# Fitting a minibinder to TusD

The binder covers a surface of TusD, a sulfurtransferase complex subunit from Alcanivoracaceae, where a helix lies beside the C-terminal strand and the start of the chain. An 86-residue minibinder lays several strands across this patch.

Target sequence: MQFSILVTAGPETAAAVTALHTTEALLRSPYSLFRVFFYGDGVHLANRLIHPGRDGEAVASRWQSLVKDNALPARVCVGAALRRGVTDDTEGQRAGLKGNNLAEGFQLVGLGEWVEAARHSDRVLHFG

Starting binder sequence: GLLKSGSSSSKGNNPIPARVDGLLVATVKRLDAKTIEVKLSPEALKEIPGAKVEIIPLEQKEDRAIYVIEIVADGKVKENVAVDFN

Co-folded model of the target and the binder:
């Protein structure tokens, strides 16, 4: 059984925490993960400049470690990311932005990668 | 139409309300490390005639568990919700 995950929940939401825990559990399960797609406010989870704050456990940092440490198939909607100030060097320069903040292991892509994920997966889980 | 998905978690609480788009679809009670009880809400039963529950356990540990609760009718998953017992 193959899953794909859609995350539209931002870094200060309970849904983003549940998405993280569900992805971790899925990786330890006999099931497979085709893609994790970040859209809407979920794109902020891929921003490496998010400070953990005084609680010390920002969910974005935990997501970024999970993606990097497991080489997760993590895709971020380029349009939603740019609109929210999340970019790599290539897309940032095209849009006239200075700098980059996309965390390691995330890739900026179009919505077609979500459509493909939904088509190739037996199950889709949406956290918003 | 499109599959609706939700997520629910509650620190230290049992049972957990399972919601999709803010709508209560089920309550979920953890009975032990390997067993949960799922009760469909009256509203879910009205909205999806013939609805049945299917459970996909992703993880079942004493200190953490994740389940995908599926509401099924006509051989199709109508709604799902991830339930987090961390």
């Amino acid at each position: 059984m193959q899953f794909s995950i859609l995350v539209t929940a931002g870094p200060e939401t309970a849904a983003a925490v549940t998405a993280l825990h569900t992805t971790e559990a899925l990786l330890r399960s006999p099931y497979s993960l085709f893609r994790v797609f970040f859209y809407g406010d979920g794109v902020h989870l891929a921003n490496r400049l998010i400070h953990p704050g005084r609680d010390g456990e920002a969910v974005a940092s935990r997501w970024q470690s999970l993606v990097k440490d497991n080489a997760l198939p993590a895709r971020v909607c380029v349009g939603a990311a740019l609109r929210r100030g999340v970019t790599d060097d290539t897309e940032g320069q095209r849009a006239g932005l200075k700098g980059n903040n996309l965390a390691e292991g995330f890739q900026l892509v179009g919505l077609g990668e979500w459509v493909e994920a939904a088509r190739h997966s037996d199950r889709v889980l949406h956290f918003g | 139409g499109l599959l609706k998905s939700g997520s629910s978690s509650s620190k230290g609480n049992n049972p957990i309300p399972a919601r999709v788009d803010g709508l209560l679809v089920a309550t979920v009670k953890r009975l032990d490390a390997k067993t949960i009880e799922v009760k469909l809400s009256p509203e879910a039963l009205k909205e999806i005639p013939g609805a049945k529950v299917e459970i996909i356990p992703l993880e079942q540990k004493e200190d953490r568990a994740i389940y995908v609760i599926e509401i099924v009718a006509d051989g199709k998953v109508k709604e799902n919700v991830a339930v987090d017992f961390n």

All structures and effects on binding described here come from computational prediction, not laboratory measurement. Each step makes one or more mutations in the best design so far and is judged against it.

## The target helix and the binder's outskirts

Should I66F be considered a gain-of-binding variant?

Prediction: No, it loses binding. Binder I66 sits on strand 6 against H21, T22 and A25 of the target helix. Phenylalanine touches the same residues, but contacts shift on binder strands 1 and 5, suggesting that the larger ring changes how the binder sits. Isoleucine stays.

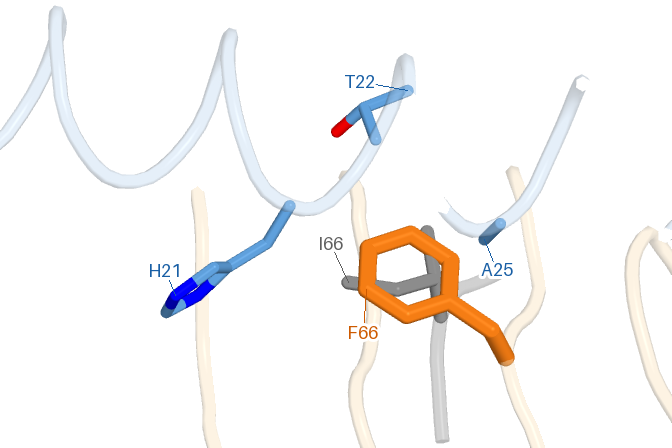
I66F beside target H21, T22 and A25, with the old side chain gray, the new one orange and target residues blue. Here and below, any dashes link polar atoms that lie close in one sampled model; the text follows the consensus of the predictions, so the two can differ.

How would L2E, L3E and K39T change the binder's engagement with the target?

Prediction: They strengthen it, and all are carried forward. Binder positions 2, in a loop, and 39, on strand 4, have no lasting target contact before or after, while position 3 only grazes target V124. The contacts do not explain the gain, and no single mutation can be credited.

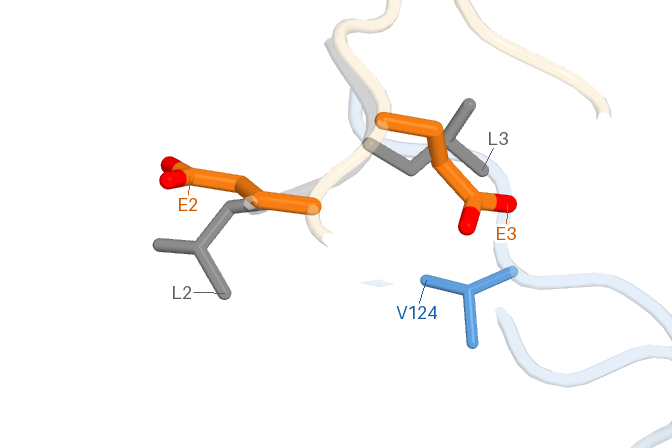
L3E and L2E with target V124.

What does E79M do to affinity for the target?

Prediction: It raises it, so M79 is kept. Neither side chain at this strand 7 position makes steady contact with TusD. Elsewhere, binder N86 loses its hydrogen bond to target H21, and binder K61 approaches the similarly charged target R28. Neither change accounts for the improvement.

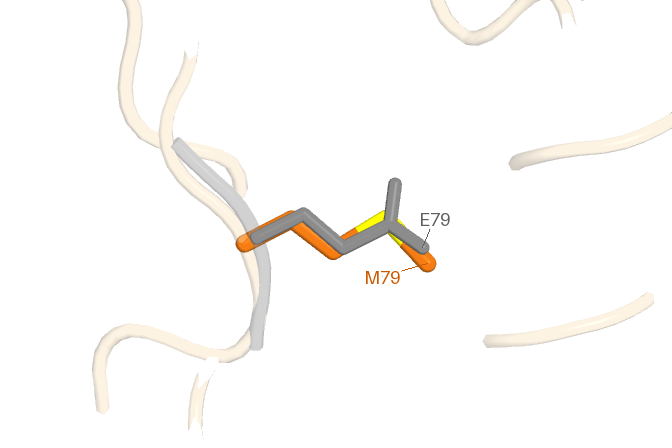
E79M, with no target residue near enough to be drawn.

## The target's arginines, strand edge and helix face

Do E59M, K61E and E70D together make a gain-of-binding variant?

Prediction: No, binding is about the same, and they are not adopted. On binder strand 5, M59 gives up the salt bridge to target R28, but binder positions 61 and 64 also stop holding positive charge near that arginine, so the effects may cancel. On strand 6, the shorter D70 preserves the salt bridge to target R123.

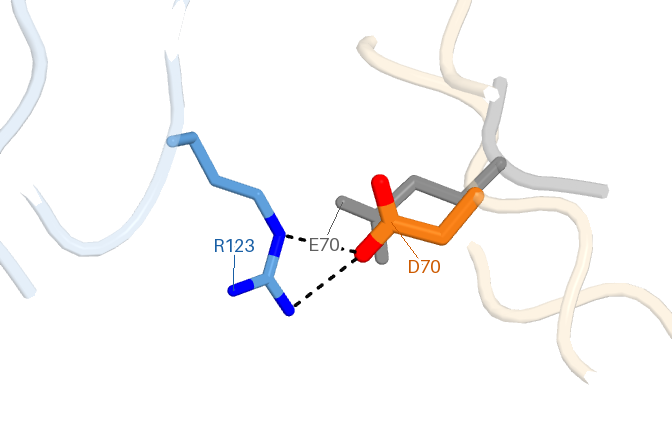
E70D beside target R123.

How would I66V, N80F and N86H alter engagement?

Prediction: They weaken it greatly and are dropped. Binder V66 retains the helix contacts, and H86 rests against target H21. On strand 7, F80 trades a hydrogen bond to the backbone of target V124 for packing against R123, V124 and L125. That trade may be costly, though this step cannot separate the mutations.

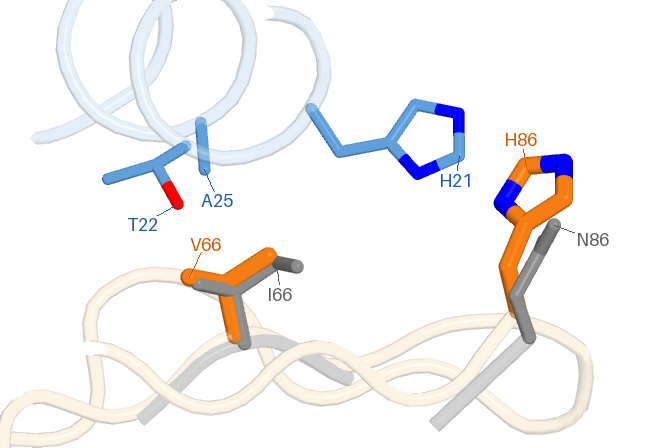
I66V and N86H with target H21, T22 and A25.

What happens to affinity with N80G?

Prediction: It falls sharply. Glycine removes the binder amide that bonds to the backbone of target V124, and no other contact changes. Asparagine probably helps fasten the binder to the target strand, and glycine may also loosen the binder's own strand. N80 stays.

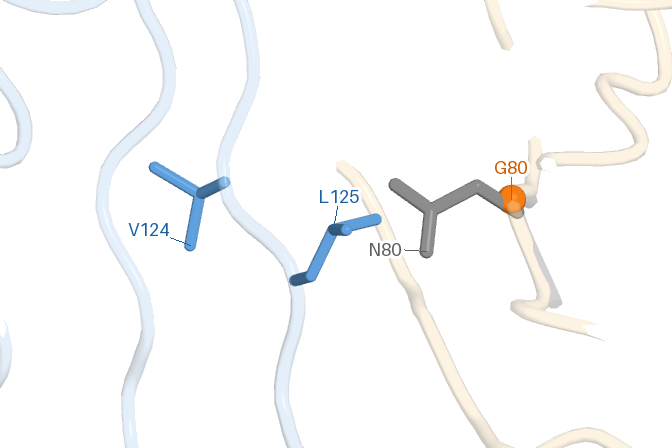
N80G with target V124 and L125.

Does E59H count as a gain-of-binding mutation?

Prediction: No, binding declines. Binder E59 lies against target A25 and pairs with R28, whereas histidine only brushes A25 and forms no salt bridge. The lost pairing may matter, although the earlier combination containing E59M lost it without a net predicted cost, perhaps helped by K61E. Glutamate is retained.

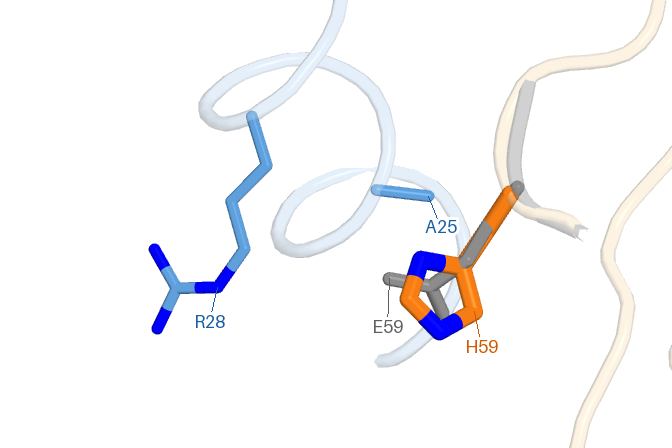
E59H with target A25 and R28.

How would I66L affect the binder's hold on the target?

Prediction: It weakens it. Leucine still meets target H21 and T22 but misses A25, as binder E59 now does too. Since leucine and isoleucine are the same size, the position of the branch seems to matter against this helix. I66 remains.

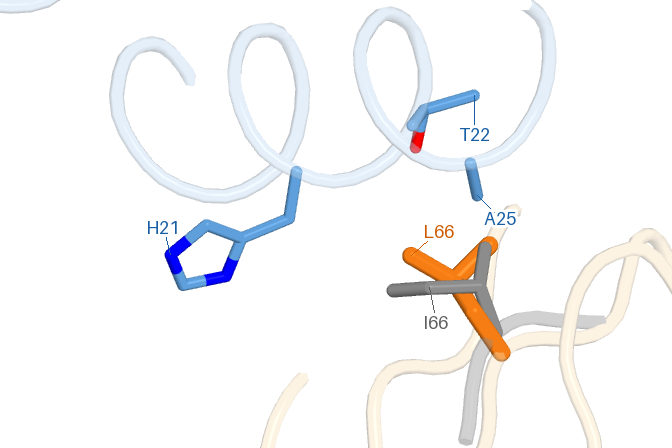
I66L with target H21, T22 and A25.

What does N80Y do to affinity?

Prediction: It lowers it greatly and is discarded. Binder Y80 still hydrogen-bonds to the backbone of target V124 and adds packing against V124 and L125, yet binder S5 and S7 lose contact with target H126 and T18, respectively. Taken with N80G, this suggests that the site needs the bond made by a compact side chain.

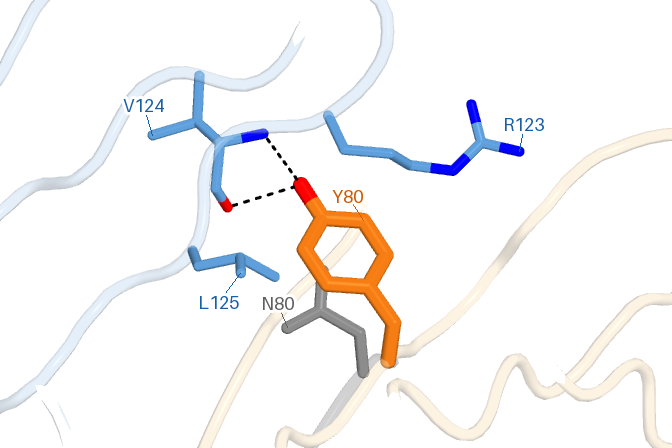
N80Y with target R123, V124 and L125.

## The binder's sheet and the target's chain ends

Should G6Y, S7L and E70R be considered a gain-of-binding combination?

Prediction: No, it loses heavily and is set aside. Beforehand, binder G6 grazes target H126, S7 rests on target T18 and F127, and E70 pairs with target R123. The variant cannot be placed reliably, so its contacts are unknown. Crowding on strand 1 and repulsion between arginines are both plausible causes.

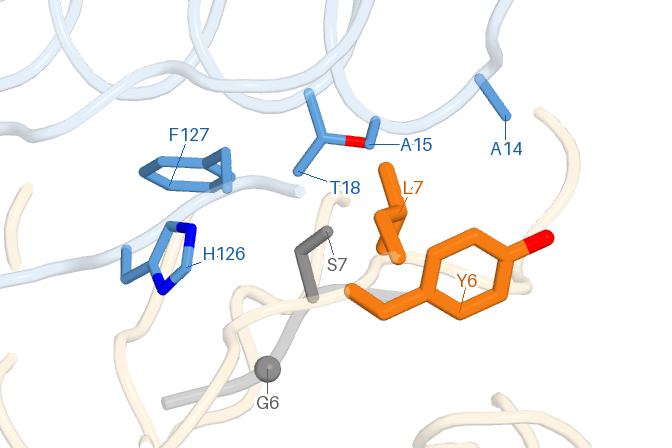
S7L and G6Y with target A14, A15, T18, H126 and F127.

How would L58Q, R64M and A82S change engagement?

Prediction: They weaken it severely, and none is kept. Binder L58 normally lies against target L26 and Y31, A82 against target F127, and R64 near target R28. No dependable arrangement emerges for the variant. Making hydrophobic contact sites polar may outweigh any relief of charge repulsion, but the individual effects are unresolved.

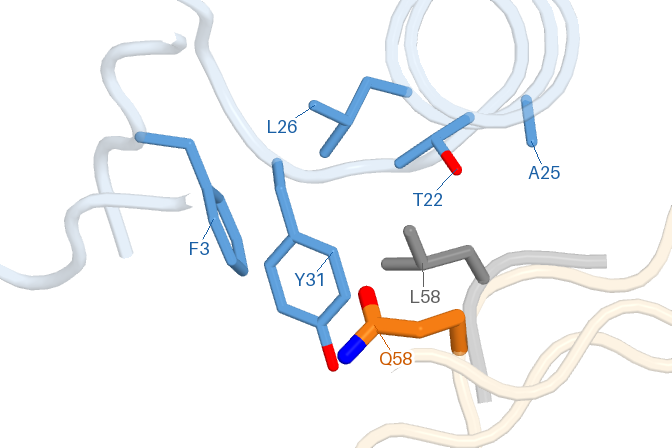
L58Q, with the variant overlaid on the earlier design's pose, beside target F3, T22, A25, L26 and Y31.

What is the effect of E70W on affinity?

Prediction: A large drop. Tryptophan touches target M1 and R123 but cannot form glutamate's salt bridge, and binder I56 loses target M1 and F3. New contacts, including a salt bridge from binder E3 to target R123, do not make up the difference. Both lost charge and added bulk probably contribute, and E70 stays.

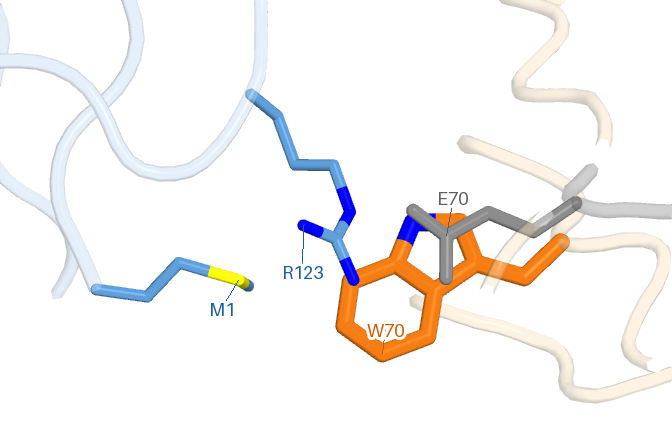
E70W with target M1 and R123.

## The helix face and the neighboring hydrophobic patch

Is I66Q a gain-of-binding variant?

Prediction: No, it binds less well. Glutamine keeps contact with target A25 but loses H21 and T22. A flexible, polar side chain appears to cover this helix face less effectively than isoleucine, which is retained.

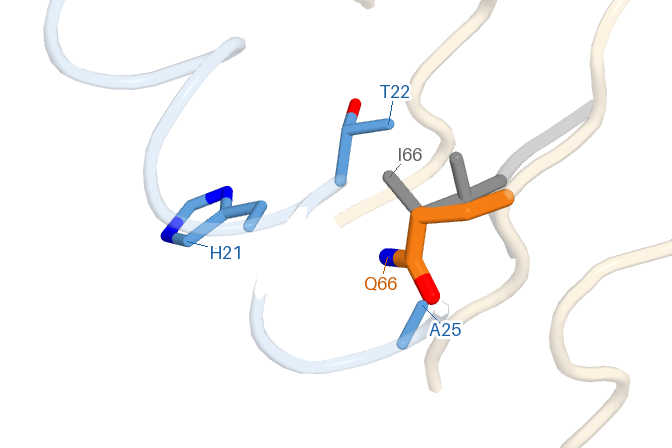
I66Q with target H21, T22 and A25.

How would V68Y change engagement with TusD?

Prediction: It weakens it greatly. Binder V68, on strand 6, rests on target L125. Tyrosine also reaches target F3 and R123, while binder I56 loses F3. The ring touches more of the target but may wedge into a space better suited to valine, so V68 stays.

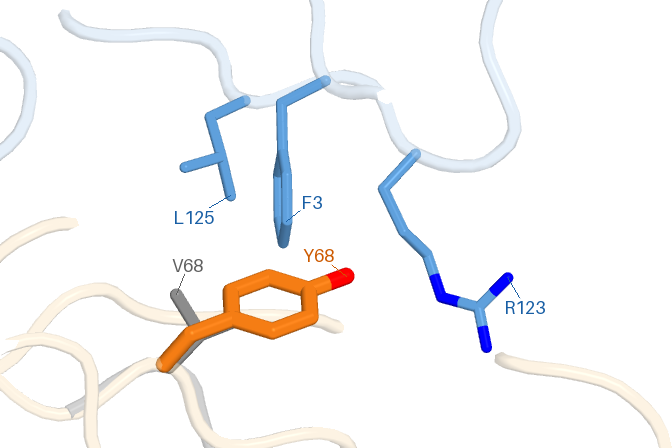
V68Y with target F3, R123 and L125.

What does D84E do to affinity for the target?

Prediction: It raises it, and E84 is carried forward. On binder strand 7, aspartate touches and hydrogen-bonds to target H21. Glutamate, longer by one methylene group, does the same with both H21 and T18, and that reach probably helps. Binder G1 also gains a backbone hydrogen bond with target A118 and binder R64 settles against target H21, although binder S7, I56 and E59 each give up some packing.

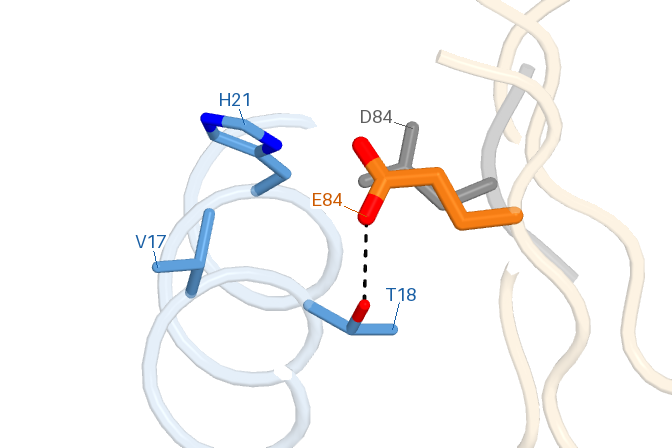
D84E with target V17, T18 and H21.

Should E3F, S7M and I66Y be considered a gain-of-binding combination?

Prediction: No, it loses a great deal of binding and is not kept. Binder M7 adds target A15 and T18 to its F127 contact, and binder Y66 adds target A25 to H21 and T22. However, binder positions 3 and 5 both lose hydrogen bonds to the backbone of target V124. The added bulk may pull the binder's N-terminal stretch off the target strand, though no one mutation can be blamed.

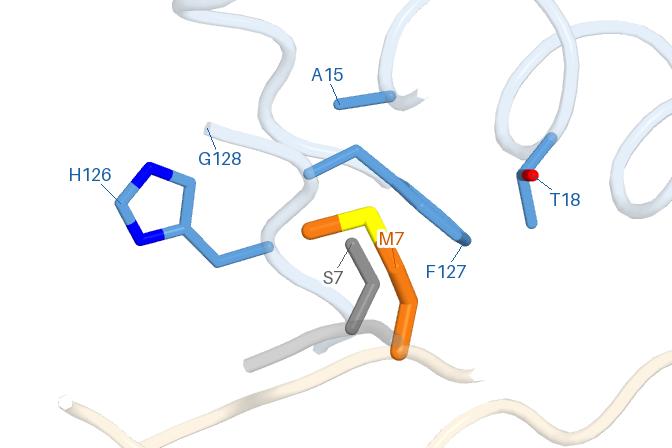
S7M with target A15, T18, H126, F127 and G128.

## The whole interface

The best design overall carries L2E, L3E, K39T, E79M and D84E. It is predicted to bind far better than the starting design, and its interface is modelled with confidence.

Final binder sequence: GEEKSGSSSSKGNNPIPARVDGLLVATVKRLDAKTIEVTLSPEALKEIPGAKVEIIPLEQKEDRAIYVIEIVADGKVKMNVAVEFN

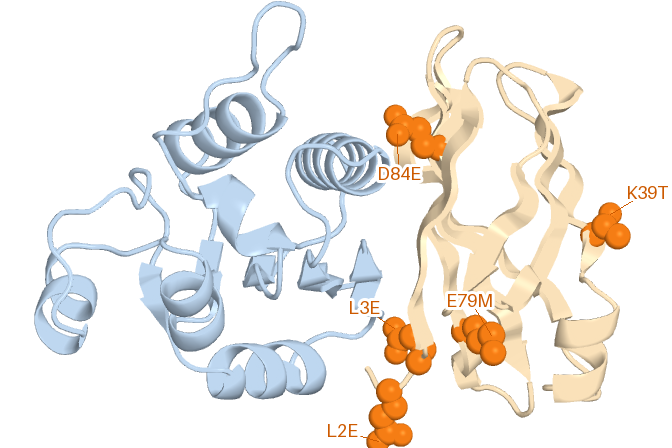
The final complex, with the target pale blue, the binder pale orange and side chains that differ from the start as orange spheres.

Along the target's C-terminal strand, the predictions favor compact polar groups that reach the backbone. Binder N80 is the clearest case, bonding to target V124 alongside binder E3 and S5. Against the target helix, they favor isoleucine at binder position 66 over leucine, phenylalanine or glutamine, and a glutamate at 84 long enough to reach both T18 and H21.

Acidic side chains suit the target's arginines: binder E70, or possibly aspartate, opposite R123 and, less certainly, binder E59 opposite R28. Binder position 68 favors a small hydrophobic residue against target L125. Binder I56, L58 and A82 complete the hydrophobic cover, though none is tested alone. The mutations kept at positions 2, 3, 39 and 79 accompany predicted gains that the contacts leave unexplained.

The predictions argue against aromatic rings at binder positions 66, 68, 70 and 80, against stripping away the N80 side chain, and against making the hydrophobic contacts polar. On this surface, they favor side chains of matching size and shape over those that simply touch more of the target.